The target was tubulin polymerization-promoting protein family member 3, from Euteleosteomorpha: MAESGHREQLLASFQRFAVHGDAKASGRELNGKNWAKLCKDCRVADGKAVTATEVDIVFSKVKQKASRVLTFEEFQRALEELAPKRFKGQSKEEALESMSQLVEGQEPTNAGVTVRPPPDLLQTSSRPPPPSPPLDLL

The starting binder was a nanobody of 118 residues: QVQLQESGGGLVQAGGSLRLSCAGSGRTISKYIMAWFRQAPGKEREFVSSISESGRYTVYRDSVKGRFTIARDNAANAVYLQMNSLKPEDTAVYYCAAYSYHDPDEYWGQGTQVTVSS

In silico complex, binder last:
């Protein structure tokens, strides 16, 4: 199994959320609003083991003090912080892997829009998804 | 150091298609995330699309998803943007960019003009 493939897929999810709703975003930094949305959409925040409050606290903990955004490295540290809370009874390595699997391949949802898939015909709405789902890196 | 050169821009009618190319030189682009940005007159530069180092994962801004397709050919040291169903609001200078999380510098091309008229 290729380690670079998992890193690329996680980075793609980070960037999809980083550019969500912000035409000026470069995809290199994730603001607090989109961090919270990532945690909700990916079910990192499940309302039980990890709450929205804990998501906000971790954001403040891992970011640079004067910053309002996370770098990808800080985002990874935030997931490391939340993983043992989200996946109790697993080793640190197992919990982080489970956490990464929640986030890999995800796209931001369009809140308030009904559950119609995007108009992207490559979405494979007629068959199983291919290796190129709508959740592509960069 | 990577040098990037865009080509393939031009004037096209609404509903038409163009294919942009971005040729890398000086160094292989294979270790970089490659992206397209665009800038319309009087507006700030905005993200259009990106593709991972391996080419396996792509990202699109919502307004171009389903119409634009980014691809790379690392053996040819090139990145492409296929633009279909073009609209007047796609009119802009399109820039190719390369970056990574291992190299603090970003590399940019000089841009290619795309003009969509109706």
């Amino acid at each position: 199994m290729a380690e670079s493939g998992h890193r690329e897929q996680l980075l793609a999810s980070f960037q999809r959320f980083a550019v969500h709703g912000d035409a000026k975003a470069s995809g290199r930094e994730l603001n607090g609003k989109n961090w919270a949305k990532l945690c909700k959409d990916c079910r990192v925040a499940d309302g039980k083991a990890v709450t929205a409050t804990e998501v906000d606290i971790v954001f403040s903990k891992v970011k640079q003090k004067a910053s309002r955004v996370l770098t990808f490295e800080e985002f990874q540290r935030a997931l490391e912080e939340l993983a043992p809370k989200r996946f109790k009874g697993q080793s640190k390595e197992e919990a982080l892997e489970s956490m990464s699997q929640l986030v890999e391949g995800q796209e931001p949802t369009n809140a308030g829009v009904t559950v119609r898939p995007p108009p992207d015909l490559l979405q494979t709405s007629s068959r199983p998804p291919p290796p190129s789902p709508p959740l592509d890196l960069l | 150091q990577v040098q990037l050169q865009e080509s393939g821009g031009g004037l096209v009618q609404a509903g038409g298609s163009l294919r942009l190319s971005c040729a890398g030189s000086g160094r292989t682009i294979s270790k970089y995330i490659m992206a397209w940005f665009r800038q319309a007159p009087g507006k700030e530069r905005e993200f259009v699309s990106s593709i991972s180092e391996s080419g396996r994962y792509t990202v699109y801004r919502d307004s171009v998803k389903g119409r634009f397709t980014i691809a790379r050919d690392n053996a040819a040291n090139a990145v492409y943007l296929q633009m279909n169903s073009l609209k007047p609001e796609d009119t802009a200078v399109y820039y190719c960019a390369a970056y990574s999380y291992h190299d603090p510098d970003e590399y940019w091309g000089q841009g290619t003009q795309v003009t969509v008229s109706s």

The site comprised a helical stretch of the target from Arg7 to Val19, the following loop from Ala23 to Arg28, and the outlying Phe72 and Glu107. The binder met it with its complementarity-determining regions (CDRs) and part of its framework. Numbering runs sequentially along each chain, without an antibody scheme.

Every structure and effect described here was computed, not measured. Each mutant was made from the best design so far, the incumbent, and compared with it.

## Mutant 1: positions 99 and 102

Two CDR3 substitutions were made, tyrosine 99 to phenylalanine and histidine 102 to threonine. Tyr99 had packed on the target's Arg28, while His102 had no steady contact. Predicted affinity improved, and the mutant became the incumbent. The binder shifted its pose, with Phe99 still against Arg28 and Thr102 grazing the target's Arg7. These similar contacts did not explain the gain, and neither substitution could be credited alone.

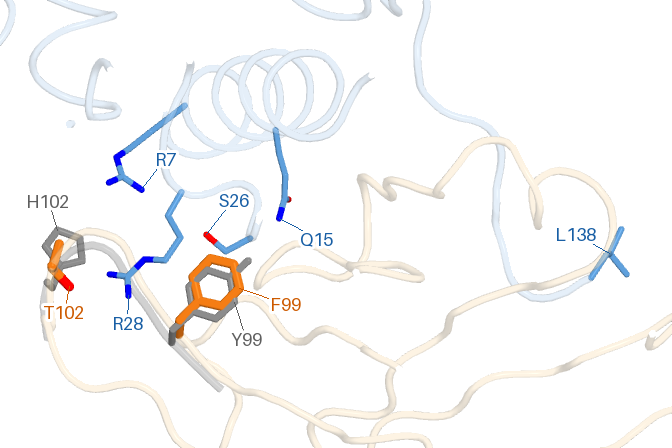
Tyrosine 99 to phenylalanine and histidine 102 to threonine, with old side chains gray, new ones orange, and target residues, including Arg7 and Arg28, blue. Dashes in these pictures mark polar contacts in a single prediction; the description keeps to bonds found in a majority of the models.

## Mutant 2: position 33

In CDR1, isoleucine 33, which only brushed the target's Gln15, was changed to tryptophan. With this substitution in place, the target was predicted to be engaged better, and Trp33 was carried forward. The indole packed on target residues Glu8, Leu11, Ala12 and Gln15. Its broad surface probably covered a stretch of helix beyond isoleucine's reach, outweighing a lost contact between binder Glu46 and target Ala23.

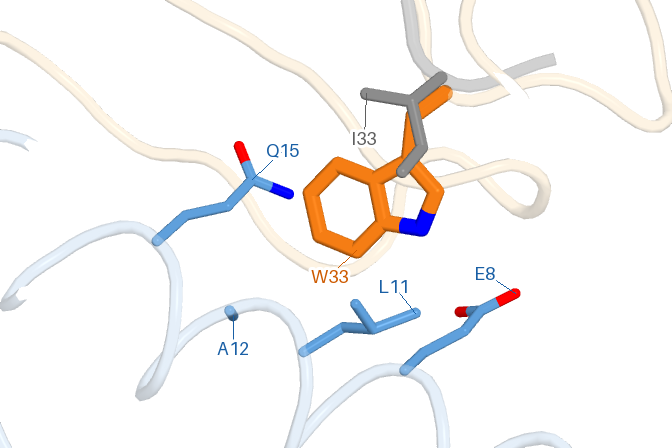
Isoleucine 33 to tryptophan, with target Glu8, Leu11, Ala12 and Gln15.

## Mutant 3: positions 54 and 59

This CDR2 mutant combined serine 54 to asparagine with valine 59 to isoleucine. Ser54 had hydrogen-bonded to the target's Glu8 through side chain and backbone, and Val59 had packed on its Ala12, Gln15 and Arg16. The pair was predicted to reduce affinity sharply. Ile59 kept valine's partners, but Asn54 lost the backbone bond. Binder Thr58 also lost its backbone bond to Arg16, and Trp33 its packing on Glu8. Either larger side chain might have disturbed a close fit.

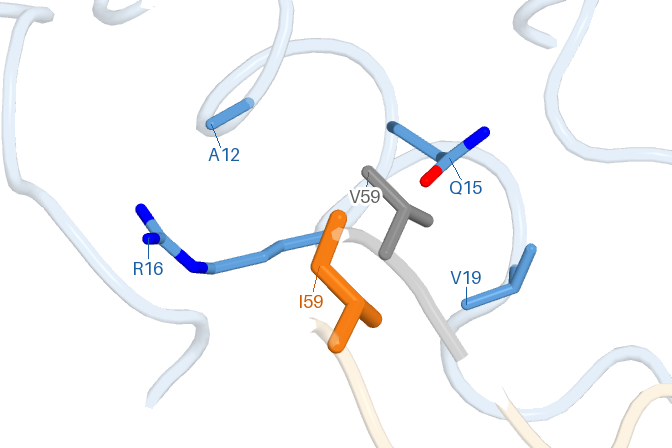
Valine 59 to isoleucine, with target Ala12, Gln15, Arg16 and Val19.

## Mutant 4: positions 99 and 106

Phenylalanine 99 to tyrosine was paired with glutamate 106 to proline. Both original CDR3 residues had met the target's Arg28, by packing and by a salt bridge respectively. Modelled affinity worsened. Tyr99 still packed there, but Pro106 made no steady contact, and backbone bonds from binder Ser54 to target Glu8 and from binder Ser100 to Arg28 disappeared. The missing salt bridge was a plausible cause, though it was not tested alone.

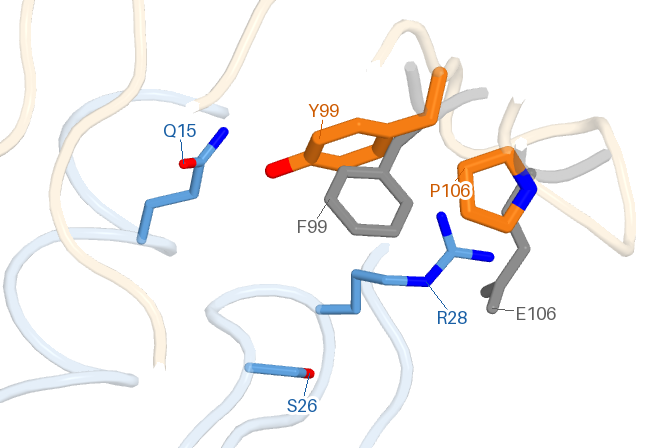
Phenylalanine 99 to tyrosine and glutamate 106 to proline, with target Gln15, Ser26 and Arg28.

## Mutant 5: position 101

Tyrosine 101 in CDR3 was changed to phenylalanine. It had packed on the target's Leu11, Gln15 and Arg28, and hydrogen-bonded to Gln15 and the backbone of Gly27. The mutant was predicted to engage the target about as well as the incumbent, which was retained. Phe101 gave up the hydrogen bonds but kept the packing and reached target Phe14, suggesting that the ring mattered more than the hydroxyl.

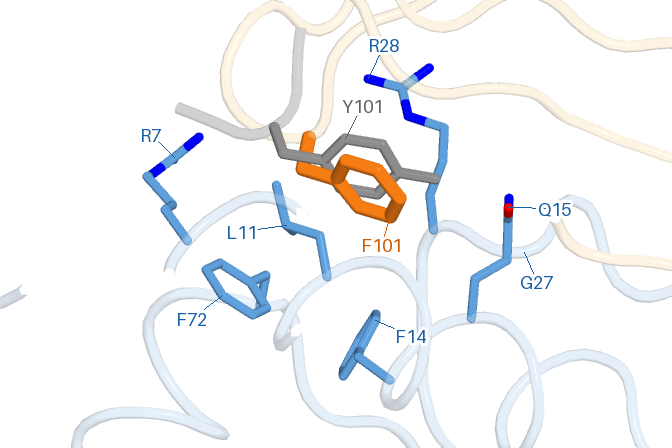
Tyrosine 101 to phenylalanine, with target residues including Leu11, Phe14, Gln15, Gly27 and Arg28.

## Mutant 6: position 102

Threonine 102, in marginal contact with the target's Arg7, was changed to leucine. Compared with the incumbent, this was predicted to reduce affinity. Leu102 found no steady partner. Losing so faint a contact hardly accounted for the result.

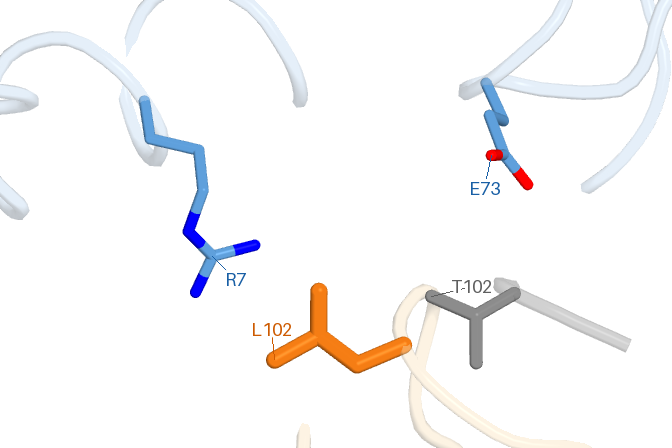
Threonine 102 to leucine, with target Arg7 and Glu73.

## Mutant 7: position 52

Serine 52 in CDR2, which packed on and hydrogen-bonded to the target's Glu8, was changed to phenylalanine. Computed affinity fell. In a shifted pose, Phe52 lay on target Glu8, Leu11, Ala12 and Gln15, while binder Trp33 left the first three and met Arg28. The new ring appeared to compete for a surface that tryptophan already covered, and it could not replace serine's hydrogen bond.

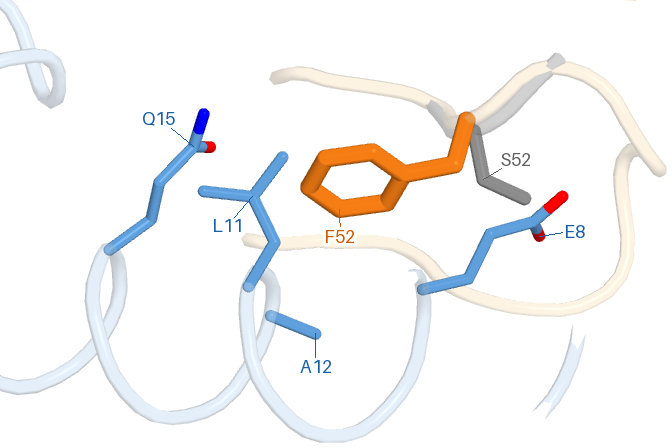
Serine 52 to phenylalanine, with target Glu8, Leu11, Ala12 and Gln15 and the old binder laid onto the new pose.

## Mutant 8: position 33

Tryptophan 33, lying across the target's Glu8, Leu11, Ala12 and Gln15, was changed to threonine. With threonine in place, predicted engagement was far poorer. The mutant could not be placed reliably on the target. Threonine, like the original isoleucine, was presumably too short to span the helix face.

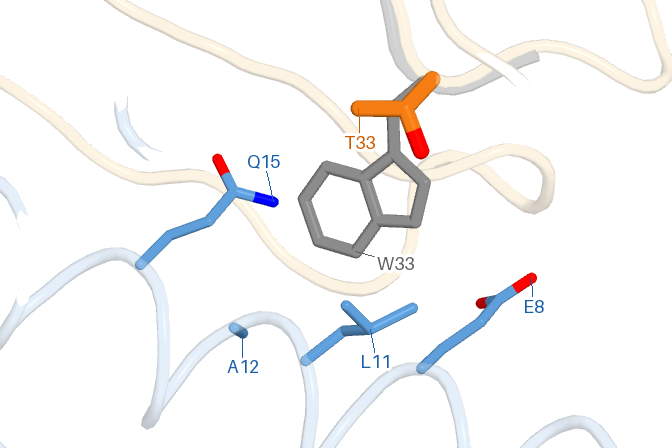
Tryptophan 33 to threonine, laid onto the incumbent's pose, with target Glu8, Leu11, Ala12 and Gln15.

## Mutant 9: position 57

Tyrosine 57 in CDR2, which packed on the target's Glu8 and Gln9, was changed to glutamate. The substitution was predicted to enhance affinity, and this mutant became the incumbent. Glu57 kept both contacts, added target Ala12 and formed a salt bridge with target Arg16. Elsewhere, binder Tyr101 gained packing on target Phe14. The likely advantage was a complementary charge obtained without sacrificing packing.

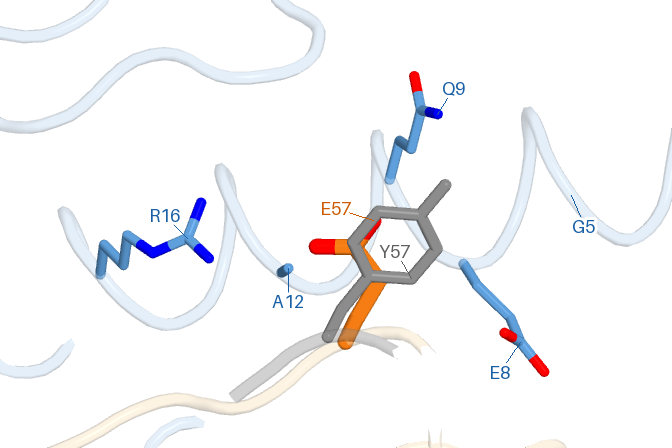
Tyrosine 57 to glutamate, with target Gly5, Glu8, Gln9, Ala12 and Arg16.

## Mutant 10: position 100

Serine 100 in CDR3, whose backbone hydrogen-bonded to the target's Arg28, was changed to aspartate. Predicted affinity was essentially maintained, and the incumbent stayed. Asp100 only skimmed Arg28, and binder Tyr101 lost contact with target Phe14. No salt bridge formed, a reminder that a nearby opposite charge does not guarantee one.

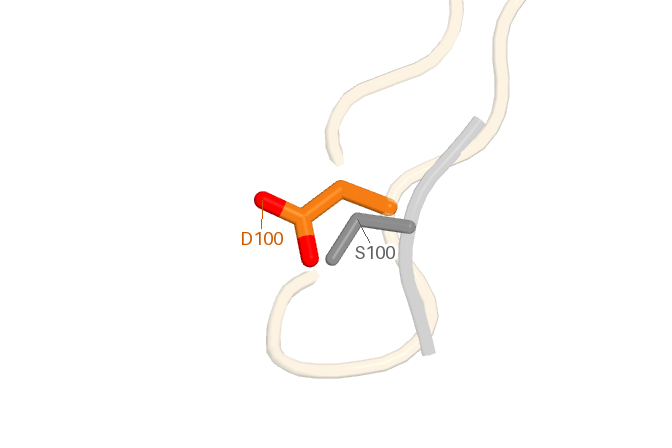
Serine 100 to aspartate, with the old binder laid onto the new pose and no target residue close enough to draw.

## Mutant 11: position 54

Serine 54, bonded through side chain and backbone to the target's Glu8, was changed to arginine. The mutant was predicted to engage the target far less well than the incumbent. The pose moved, and Arg54 kept the backbone bond but hydrogen-bonded to target Ser4 instead of forming a salt bridge with Glu8. Together with the asparagine mutant, this suggested that a short hydroxyl side chain suited the position.

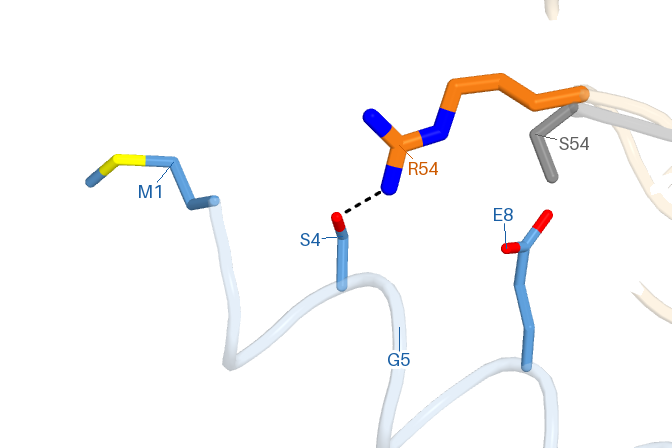
Serine 54 to arginine, with target Met1, Ser4, Gly5 and Glu8 and the old binder laid onto the new pose.

## Mutant 12: positions 100 and 103

Serine 100 to aspartate was combined with aspartate 103 to leucine. Ser100 had made a backbone bond to the target's Arg28, while Asp103 had no steady partner. The pair was predicted to roughly preserve affinity and was not adopted. Both new residues made backbone bonds to Arg28, and binder Thr102 bonded to target Arg7, but binder Tyr101 lost target Phe14 and Phe72. The gains and losses may have cancelled.

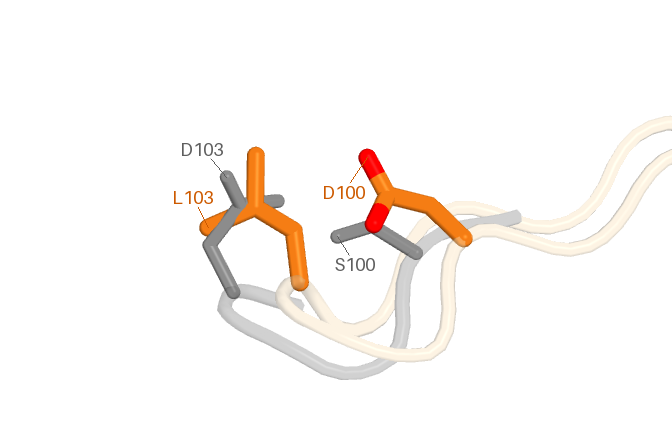
Serine 100 to aspartate and aspartate 103 to leucine, with no target residue close enough to draw.

## Mutant 13: position 59

Valine 59, packed against the target's Ala12, Gln15 and Arg16, was changed to serine. Modelled affinity dropped steeply, and no dependable pose emerged. A small polar side chain probably could not replace valine's nonpolar contact with the alanine and the aliphatic stems of its neighbours.

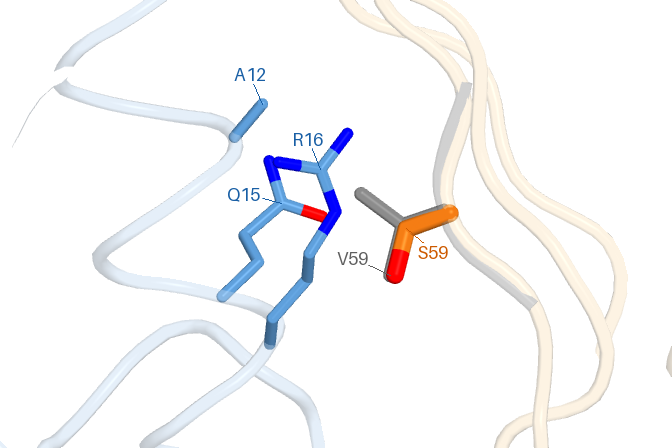
Valine 59 to serine, laid onto the incumbent's pose, with target Ala12, Gln15 and Arg16.

## Mutant 14: positions 101 and 105

Tyrosine 101 to glutamate was paired with aspartate 105 to tryptophan. Tyr101 had packed on the target's Leu11, Phe14, Gln15, Arg28 and Phe72 and bonded to Gln15 and Gly27, whereas Asp105 had no steady contact. With both substitutions, predicted engagement was weaker. In an altered pose, Glu101 touched Phe72 and formed a salt bridge with target Arg7, while Trp105 found no lasting partner. The bridge may have partly offset the lost ring, but the two substitutions could not be separated.

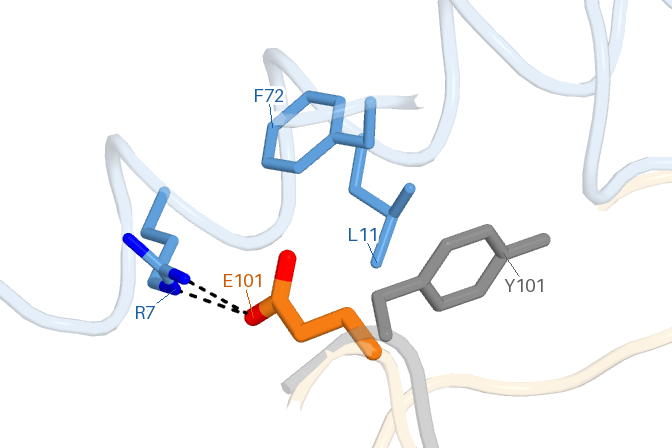
Tyrosine 101 to glutamate, with target Arg7, Leu11 and Phe72 and the old binder laid onto the new pose.

## Mutant 15: position 101

Tyrosine 101, which reached from the target's Leu11, Phe14 and Phe72 across to Gln15, Gly27 and Arg28, was changed to isoleucine. This was predicted to reduce affinity greatly. Ile101 retained only Leu11 and Phe72, although binder Asp103 gained a backbone bond to Arg28. The shorter, branched side chain apparently could not bridge helix and loop.

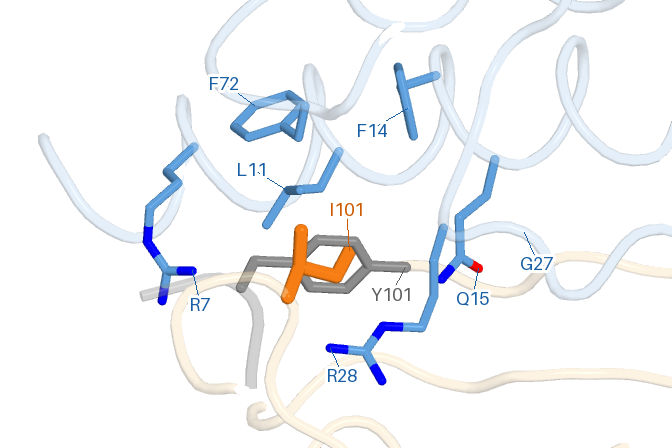
Tyrosine 101 to isoleucine, with target residues including Leu11, Gln15, Arg28 and Phe72.

## Mutant 16: position 101

Tyrosine 101, with the same helix and loop contacts, was changed to leucine. Predicted affinity fell far below the incumbent's. Leu101 packed only on the target's Leu11, and new contacts from binder Phe47 and Arg61 to target Ser26 and Ala23, respectively, did not compensate. Since phenylalanine had been tolerated, the position seemed to need a flat ring, not merely a hydrophobic group.

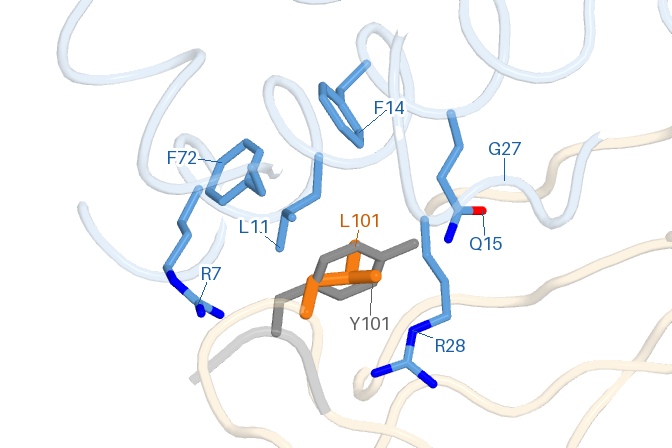
Tyrosine 101 to leucine, with target residues including Leu11, Phe14, Gln15 and Arg28.

## Mutant 17: positions 52 and 59

Serine 52 to lysine was combined with valine 59 to leucine. Ser52 had bonded to the target's Glu8, and Val59 had packed on its Ala12, Gln15 and Arg16. With these in place, the target was predicted to be engaged far worse, and the complex could not be modelled with confidence. Either longer side chain could have crowded the helix.

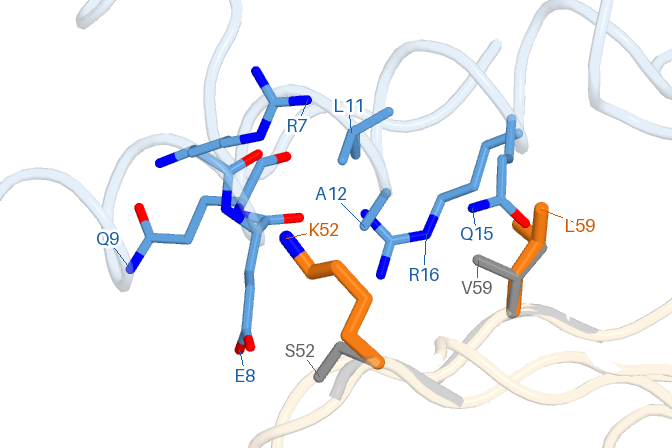
Valine 59 to leucine and serine 52 to lysine, laid onto the incumbent's pose, with target residues including Glu8, Ala12, Gln15 and Arg16.

## The resulting design

The best design overall was mutant 9: QVQLQESGGGLVQAGGSLRLSCAGSGRTISKYWMAWFRQAPGKEREFVSSISESGRETVYRDSVKGRFTIARDNAANAVYLQMNSLKPEDTAVYYCAAFSYTDPDEYWGQGTQVTVSS

It carried isoleucine 33 to tryptophan, tyrosine 57 to glutamate, tyrosine 99 to phenylalanine and histidine 102 to threonine. Its interface was modelled confidently, and its predicted affinity far exceeded that of the starting binder.

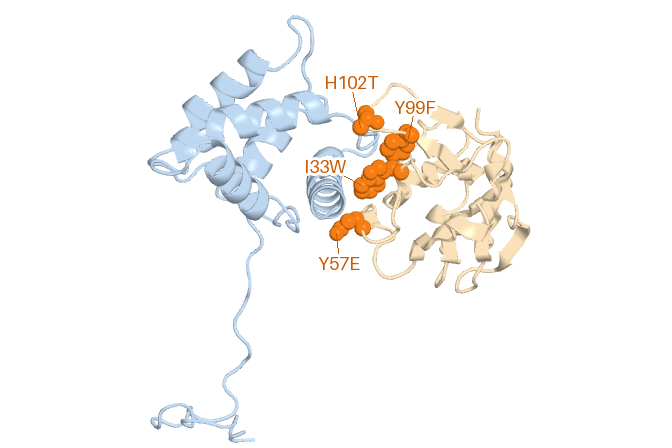
The final complex, with the target pale blue, the binder pale orange and the side chains that differ from the start as orange spheres.

The predictions favored aromatic cover for the target's helix around Leu11 and Gln15, supplied by tryptophan at binder position 33 and tyrosine or phenylalanine at 101. They favored small serines at 52 and 54 to hydrogen-bond with target Glu8, and a compact, nonpolar valine at 59. The target's arginines suited acidic partners, with binder Glu57 meeting Arg16 and binder Glu106 meeting Arg28, on which binder Phe99 also packed. In the framework, Phe37 and Phe47 lay on target Ser26 and Val19, and Glu44 and Lys65 paired with target Lys24 and Glu107, although these positions were never varied.

Binder positions 100 and 103 tolerated the changes tried without benefit. The predictions argued against bulky residues at 52 or 54, a small residue at 33, serine at 59, leucine at 102, and any loss of the aromatic ring at 101.